# Side-chain requirements of a minibinder for an oomycete OB domain-containing protein

The target is an OB domain-containing protein from Oomycota, possibly a single domain of it, with the sequence: MAAPRRGGSTAKAFIGQIYAALHASSRPTPTINGVDCSRLWIQGVVVETSGEGNQCTIDDGTGVLRLELKVFLKNAPPGVDARPQLGDYIMAIGPMQKGKEAAGAVRTLLAHQVVKLDAKLHREPMWFLEVIEYWTSVASTLTA

The starting design is a helical minibinder of 63 residues: MTEKELTEFLEKFIREGIKEIKKKENPEVEANEFLSELFDAAKDSKEKLIIAAVFRKVWKELQ

Predicted structure:
């Protein structure tokens, strides 16, 4: 059995895929469809924010995931309100946070990049198409 | 209704819808609206995945 392929690029994933991968292994890096996903691209609606704005929670229709925002906010350009707000549709890129899991706890992604997206374009259905296309493309490459 | 029966029904329904959409002046706009309506009717994320997969397949088949 070969080791999982190392993804040098960012993997598009549903939150449900992330939880399924983390349930299958105690490792902090999810393996999805045979690919180690050291950096994940996720998208969803902000459904909860922390009082200080250093964390938020997103829902992508398959699950909910917390974002730790401190690194992103520290590196944000001055004069830009980069904090996600309730109802925003956003993308986030980063690794899953390493650490202790409380039973049934919402997991956390360390967001290195966050972008507020224009929700006028029906982002959830398009994101579903994008994630399906991504993993279909990965499967095609593996069989070539 | 089984997952297979649902998929077959959705494929027929989506195929007819996409055929009509491709006759329209702005097919991409109509496609986004149609897909969104299908998502609004979906019971859960599993049905959304089935809808999206079928939609993608049929869209590509019909050029």
């Amino acid at each position: 059995m070969a080791a999982p392929r190392r993804g040098g690029s960012t993997a598009k994933a549903f939150i449900g895929q992330i939880y399924a991968a983390l349930h299958a292994s105690s490792r902090p890096t999810p393996t999805i469809n045979g690919v180690d996903c050291s950096r994940l691209w996720i998208q969803g609606v902000v459904v909860e924010t922390s009082g200080e704005g250093n964390q938020c929670t997103i829902d992508d229709g398959t699950g909910v995931l917390r974002l730790e925002l401190k690194v992103f906010l520290k590196n944000a350009p001055p004069g830009v309100d980069a904090r996600p707000q309730l109802g925003d549709y956003i993308m986030a890129i980063g690794p899953m946070q390493k650490g202790k899991e409380a039973a049934g706890a919402v997991r956390t992604l360390l967001a290195h990049q966050v972008v507020k997206l224009d929700a006028k374009l029906h982002r959830e259905p398009m994101w579903f198409l994008e994630v399906i296309e991504y993993w279909t493309s990965v499967a095609s490459t593996l069989t070539a | 209704m089984t997952e297979k029966e649902l998929t077959e029904f959705l494929e027929k329904f989506i195929r007819e819808g996409i055929k009509e959409i491709k006759k329209k002046e702005n097919p991409e706009v109509e496609a986004n609206e149609f897909l969104s309506e299908l998502f609004d009717a979906a019971k859960d994320s599993k049905e959304k995945l089935i809808i999206a997969a079928v939609f993608r397949k049929v869209w590509k088949e019909l050029q």

The site centres on a target helix bearing the nonpolar Pro125, Phe128, Leu129 and Ile132 between two acids, Glu124 and Glu133. Target loops add Phe14, Thr62 and His122. The binder meets this surface with Leu35, Ser36 and Phe39 from helix 2, and Ser45, Lys48, Leu49, Arg56 and Lys60 from helix 3.

All structures and outcomes are computed, and none is measured by experiment. Each candidate is compared with its parent, the best design so far. Mutations are always in the binder, and residues numbered above 63 belong to the target.

## 1. Glu33 to Gln, Ser45 to Arg, Ala52 to Gly

The prediction for these mutations is much poorer binding. In the parent, Ser45 rests against target Thr62, Glu33 grazes His122, and Ala52 lightly meets Phe128, Leu129 and Ile132. The candidate cannot be placed reliably on the target. Arginine may crowd the target loop, and glycine may destabilise helix 3.

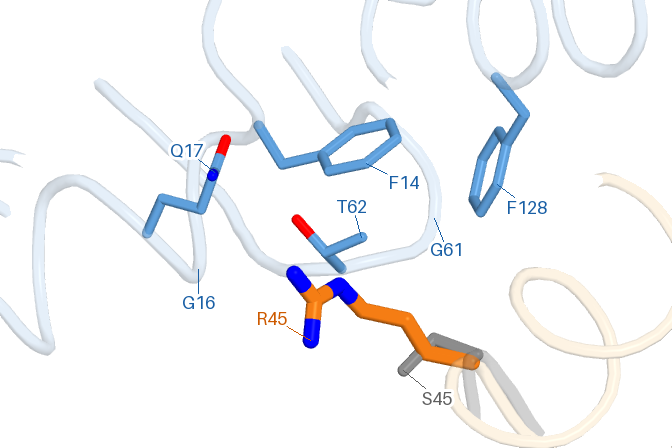
Ser45 to Arg, overlaid on the parent's pose near target Gly61 and Thr62, with the old side chain gray, the new one orange and target residues blue. Only one of the repeated predictions is pictured each time, with dashes for its possible hydrogen bonds; a bond that most other predictions lack is treated as absent in the text.

## 2. Leu35 to Asp, Ser45 to Ala

After these mutations, the binder is predicted to bind far more loosely. No dependable pose emerges. Leu35 ordinarily lies against Pro125 and Leu129, where burying a short, charged aspartate would probably be costly. The loss of the Ser45 hydroxyl beside target Thr62 cannot be assessed separately.

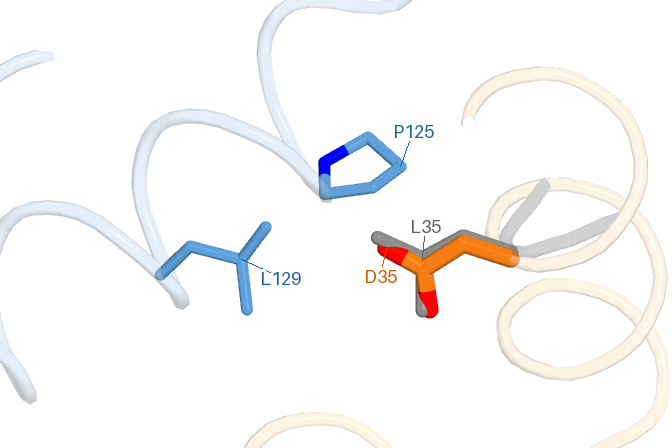
Leu35 to Asp, superimposed on the parent's pose beside target Pro125 and Leu129.

## 3. Ser36 to His, Lys48 to Asn

The computed interface is far worse than the parent's, and its geometry is uncertain. Lys48 normally pairs its charge with Glu124 while lying against Phe128, and asparagine is neutral and probably too short to substitute. Histidine also adds bulk where Ser36 meets His122.

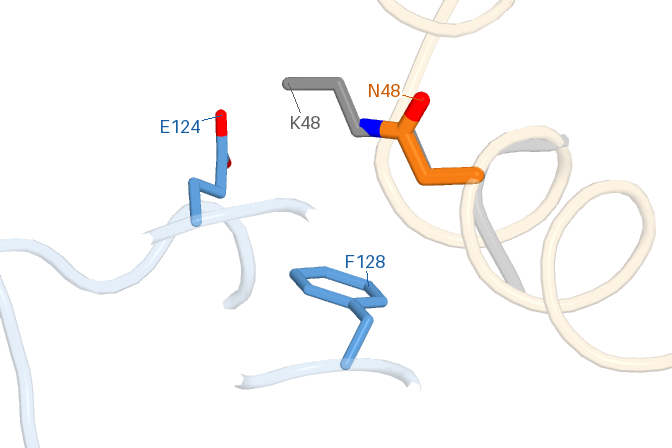
Lys48 to Asn, overlaid on the parent's pose with target Glu124 and Phe128.

## 4. Asn32 to Gln, Lys48 to Thr, Lys60 to Pro

Introducing these mutations is expected to lower binding sharply. They remove the lysines that pair with Glu124 and Glu133, and proline may also distort helix 3. Asn32 only brushes His122 and Met126 in the parent, and without a credible pose the effect of lengthening it is unknown.

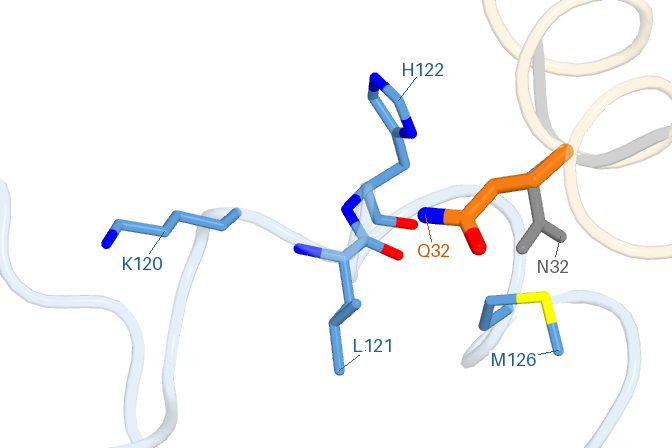
Asn32 to Gln, set on the parent's pose near target His122 and Met126.

## 5. Phe39 to Gln, Ala52 to Glu

The result is much poorer predicted binding, with no settled arrangement of the complex. The Phe39 ring covers Glu124, Pro125 and Phe128 in the parent. Glutamine gives up that aromatic surface, while Glu52 would bring a charge to the target's nonpolar patch.

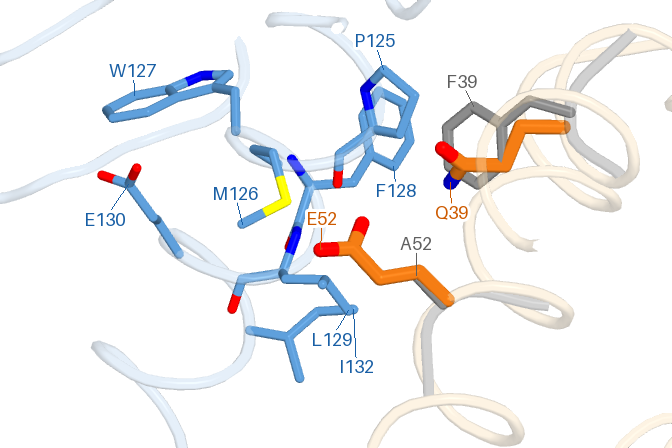
Phe39 to Gln and Ala52 to Glu, overlaid on the parent's pose near target Pro125, Phe128 and Leu129.

## 6. Lys48 to Glu, Arg56 to Glu

With both charges reversed, the binder is expected to hold far more weakly. The parent's salt bridges, Lys48 with Glu124 and Arg56 with Glu133, would become pairings of like charges. Repulsion plausibly explains why the candidate finds no reliable placement.

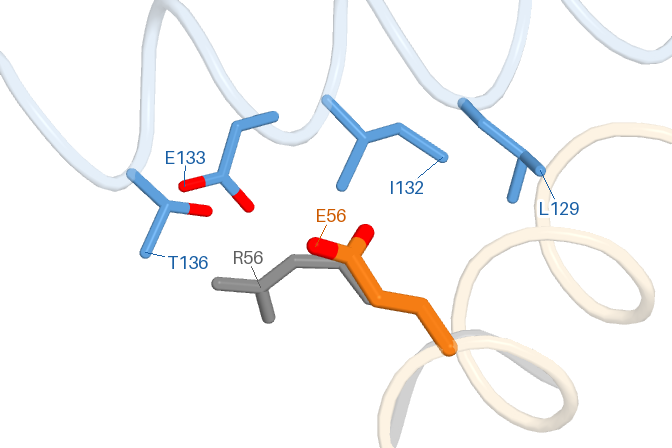
Arg56 to Glu, superimposed on the parent's pose near target Glu133 and Thr136.

## 7. Ser36 to Asn, Ala52 to Lys

The modelled interface falls far below the parent's, and the pose is unresolved. Lysine at binder position 52 would face Phe128, Leu129 and Ile132. Together with candidate 5, this suggests that long side chains of either charge fit poorly there, although Asn36 may also disturb the contact with His122.

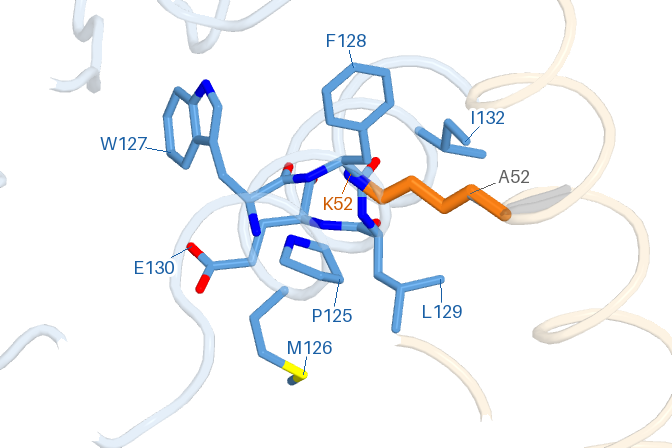
Ala52 to Lys, set on the parent's pose among target Phe128, Leu129 and Ile132.

## 8. Phe39 to Arg, Ala52 to Glu

Introducing this pair greatly lowers predicted binding, so the starting design remains the parent. Arginine could in principle pair with Glu124, but no trustworthy pose supports this. Both mutations put charges opposite the nonpolar surface around Phe128, probably an unfavourable exchange.

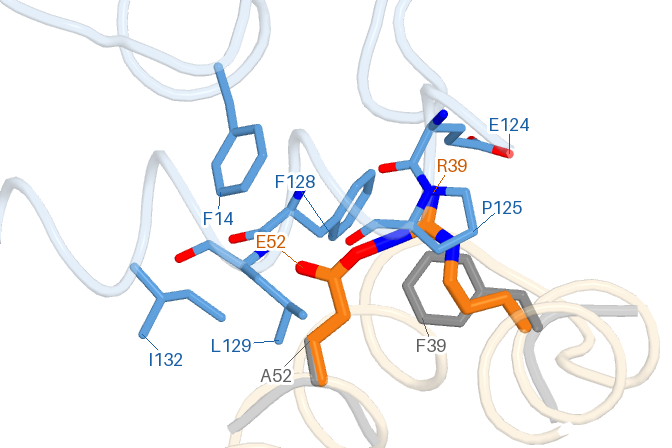
Phe39 to Arg and Ala52 to Glu, overlaid on the parent's pose near target Glu124, Pro125 and Phe128.

## 9. Lys24 to Ser, Asn32 to Met, Arg56 to Leu

The prediction here is greatly improved binding, and this candidate becomes the parent. Where Asn32 only skimmed the target, Met32 in helix 2 lies against His122, Pro125 and Met126. Leu56 gives up arginine's salt bridge to Glu133 and its contact with Thr136, resting instead on Ile132 and Glu133.

Wider nonpolar packing is a reasonable explanation, though no single mutation can be credited. Binder position 24, in a loop, makes no steady contact before or after.

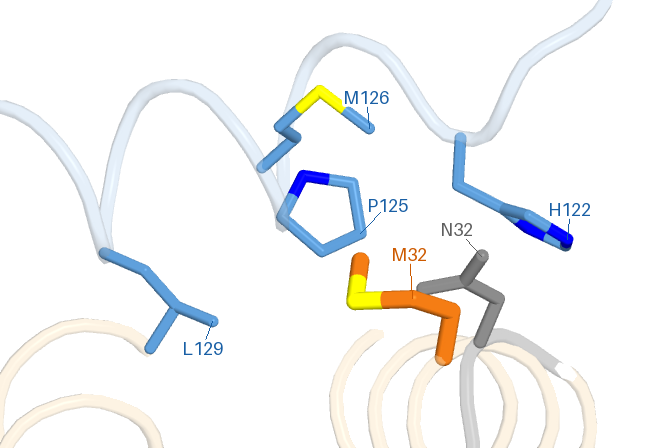
Asn32 to Met with target His122, Pro125, Met126 and Leu129.

## 10. Met32 to Ser, Leu35 to Tyr, Leu56 to Ile

After these mutations, the binder is predicted to bind much more loosely. Tyr35 gains a hydrogen bond to the Pro125 backbone and reaches Met126, but Ser32 scarcely meets the target and Ile56 loses Ile132. Packing also lapses between Ser45 and target Thr62, and between Lys48 and Glu124. The new hydrogen bond apparently cannot repay these losses.

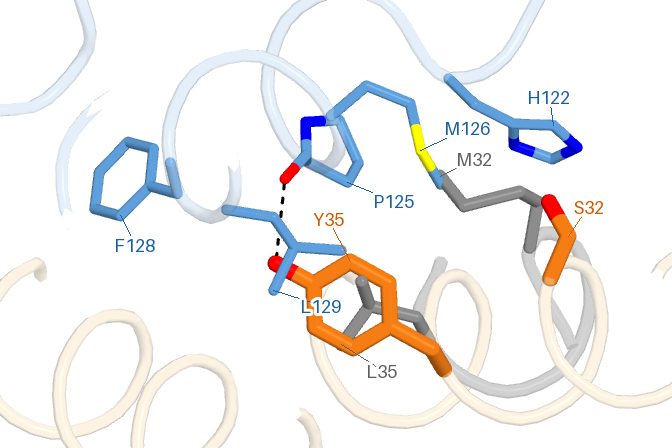
Leu35 to Tyr and Met32 to Ser beside target His122, Pro125 and Met126.

## 11. Ala52 to Phe, Lys60 to Phe

The computed interface is much worse than the parent's, with no well-defined pose. Phenylalanine matches the nonpolar character of Phe128, Leu129 and Ile132, but may be too large for the space Ala52 occupies. Replacing Lys60 also removes the remaining salt bridge to Glu133.

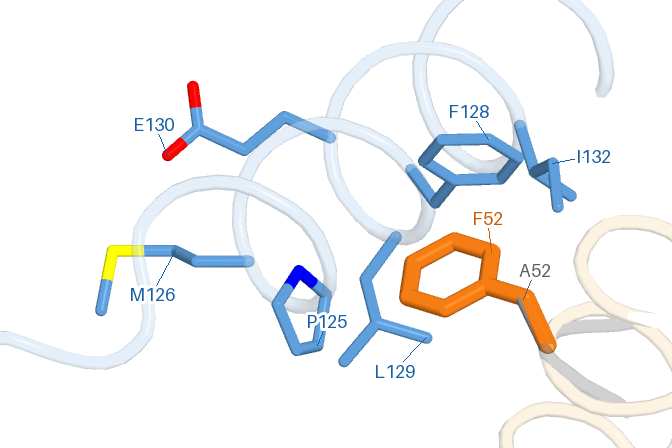
Ala52 to Phe, superimposed on the parent's pose near target Phe128, Leu129 and Ile132.

## 12. Phe39 to Tyr, Ala53 to Gly

Introducing these mutations is expected to reduce binding severely, and the binder's placement becomes uncertain. The added hydroxyl may be poorly accommodated where Phe39 meets Glu124, Pro125 and Phe128. Alternatively, glycine may loosen helix 3 where Ala53 grazes Ile132.

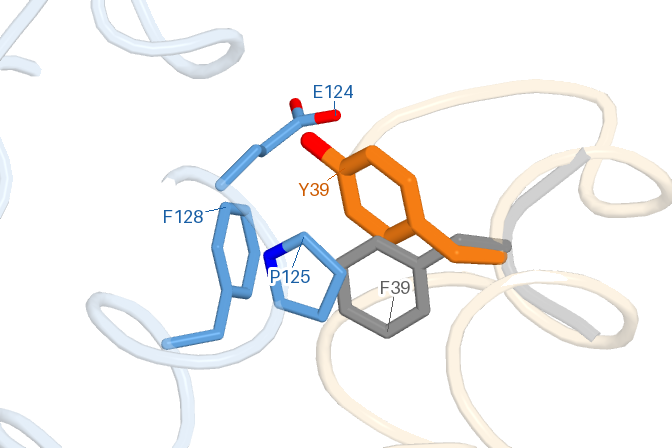
Phe39 to Tyr, set on the parent's pose with target Glu124, Pro125 and Phe128.

## 13. Leu35 to Phe, Leu49 to Glu, Ala53 to Glu, Lys60 to Glu

The net effect is much poorer predicted binding. Phe35 and Glu49 keep their predecessors' partners, Glu53 meets Ile132, and Leu56 gains Leu129. However, the salt bridge to Glu133 disappears, as does the packing of Met32 against Pro125 and of Lys48 against Glu124. Glu49 and Glu53 now touch nonpolar side chains, which probably compensate poorly for the water a carboxylate must shed.

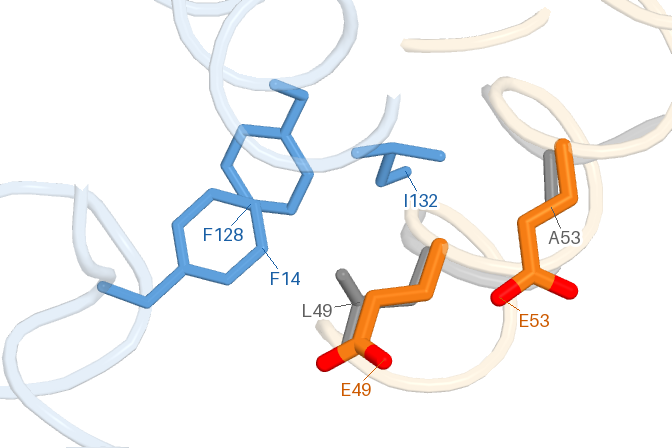
Leu49 to Glu and Ala53 to Glu with target Phe14, Phe128 and Ile132.

## 14. Leu35 to Tyr, Leu49 to Ile, Ala52 to Phe, Ala53 to Val

With these mutations, the binder is expected to bind far more weakly. Its contacts cannot be assigned with confidence. Tyr35, Phe52 and Val53 all add bulk opposite the target helix between Pro125 and Ile132, so crowding is plausible. Any effect of Ile49, at the position facing target Phe14, is obscured.

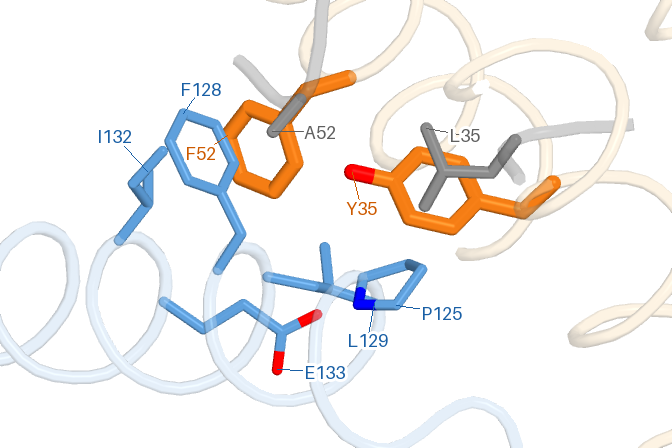
Leu35 to Tyr and Ala52 to Phe near target Pro125, Phe128, Leu129 and Ile132.

## 15. Glu33 to His, Leu49 to Ile

The modelled interface is about equal to that of the parent, which is retained. His33 sits against His122, which glutamate only brushed, and Ile49 preserves leucine's contacts with target Phe14 and Phe128. The fuller contact with His122 brings no evident net benefit in this pairing.

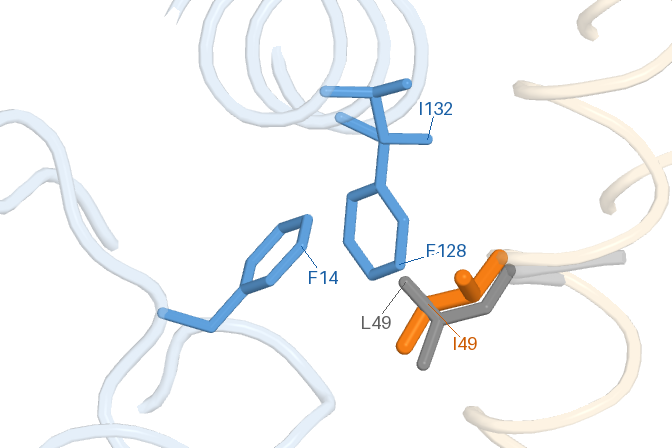
Leu49 to Ile beside target Phe14, Phe128 and Ile132.

## 16. Leu35 to Phe, Leu49 to Glu

Introducing this pair lowers predicted binding. Phe35 still meets Pro125 and Leu129, while Glu49 sets a charge against target Phe14 and Phe128. Ala53 gains contact with Ile132, but Met32 again loses Pro125 and Lys48 its packing against Glu124. The larger decline in candidate 13 suggests that Glu53, Glu60 or both carry a further cost.

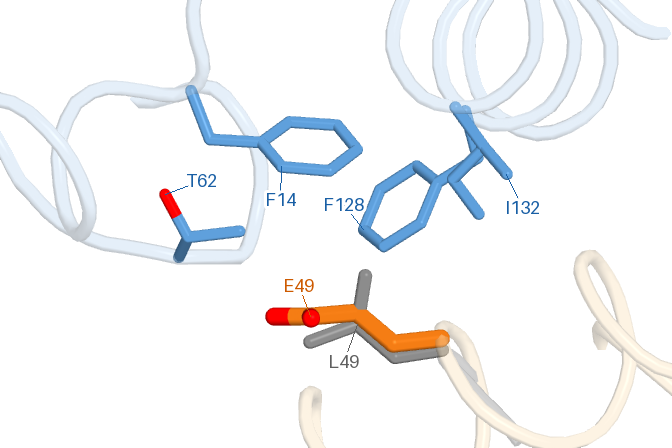
Leu49 to Glu with target Phe14, Thr62, Phe128 and Ile132.

## 17. Leu35 to Asn, Ser36 to Thr, Leu49 to Gln, Ala52 to Val

The overall prediction is much poorer binding, without a dependable pose. Polar amides replace the leucines that cover target Pro125, Leu129, Phe14 and Phe128. Threonine may disturb the hydrogen bond from Ser36 to His122 in this parent, and valine enlarges binder position 52.

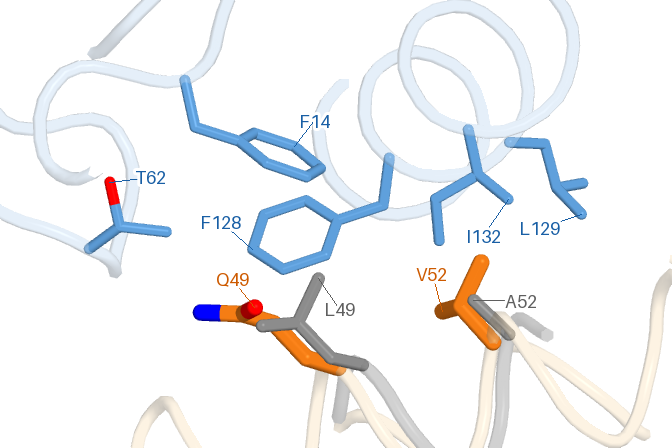
Leu49 to Gln and Ala52 to Val near target Phe14, Phe128 and Leu129.

## 18. Glu11 to Asp, Leu49 to Ile

After these mutations, the binder is predicted to bind more tightly, and both are carried forward. Ile49 offers a differently branched nonpolar surface to the same target residues, Phe14 and Phe128. Binder position 11, in helix 1, has no steady contact in either form. Because Ile49 also appears in the neutral candidate 15, it cannot take sole credit, and the contacts do not explain the gain.

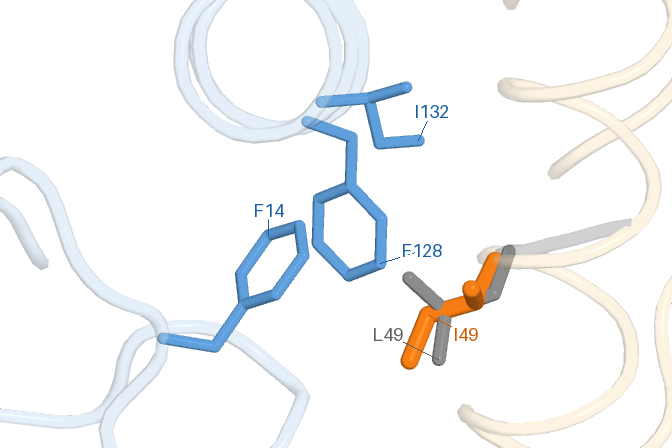
Leu49 to Ile with target Phe14, Phe128 and Ile132.

## 19. Lys22 to Met, Asp40 to Glu, Ala41 to Lys, Ser45 to Gly

The computed interface is better than the parent's, and all four mutations are kept. Ser45 rested against target Thr62, whereas Gly45 forms a backbone-to-backbone hydrogen bond with target Gly61. Binder Phe55 also gains contact with Leu129. Removing the serine side chain may let helix 3 approach the loop more closely. The other mutated positions make no steady target contact, although indirect contributions remain possible.

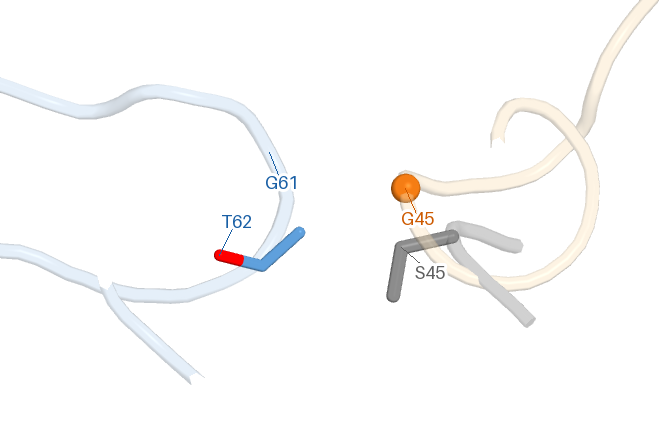
Ser45 to Gly beside target Gly61 and Thr62.

## The resulting design and the target's preferences

Candidate 19 is the best design overall, with a confidently modelled interface and far better predicted binding than the start. It combines the mutations of candidates 9, 18 and 19 in the sequence: MTEKELTEFLDKFIREGIKEIMKSENPEVEAMEFLSELFEKAKDGKEKIIIAAVFLKVWKELQ

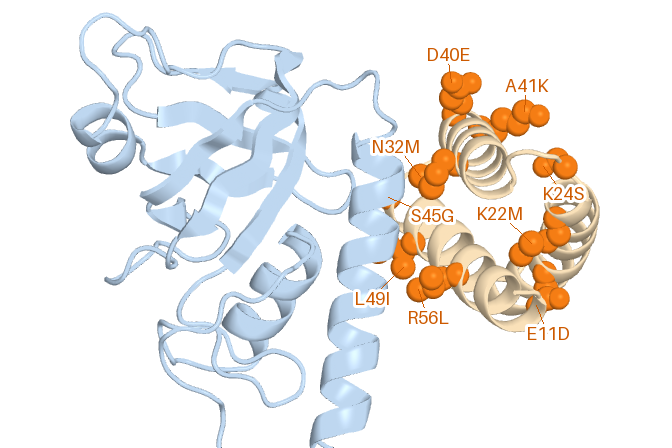
The whole final complex, with the target pale blue, the binder pale orange and side chains that differ from the start as orange spheres.

The predictions favour a closely fitted nonpolar face on the binder. On helix 2, Met32 reaches target His122, Pro125 and Met126, Leu35 covers Pro125 and Leu129, and Phe39 lies against Glu124, Pro125 and Phe128. On helix 3, an aliphatic Ile49 meets target Phe14 and Phe128, a small Ala52 fits against Phe128, Phe55 meets Leu129, and Leu56 covers Ile132.

Around this face, they favour Lys48 and Lys60 opposite target Glu124 and Glu133, Ser36 hydrogen-bonded to His122, and Gly45 against the backbone of target Gly61.

They disfavour polar replacements at binder positions 35, 39 and 49, aromatic bulk at 35, and loss of the flanking lysines. Every candidate that replaces Ala52 also fares far worse. Since the mutations come in groups, these preferences for individual positions remain inferences.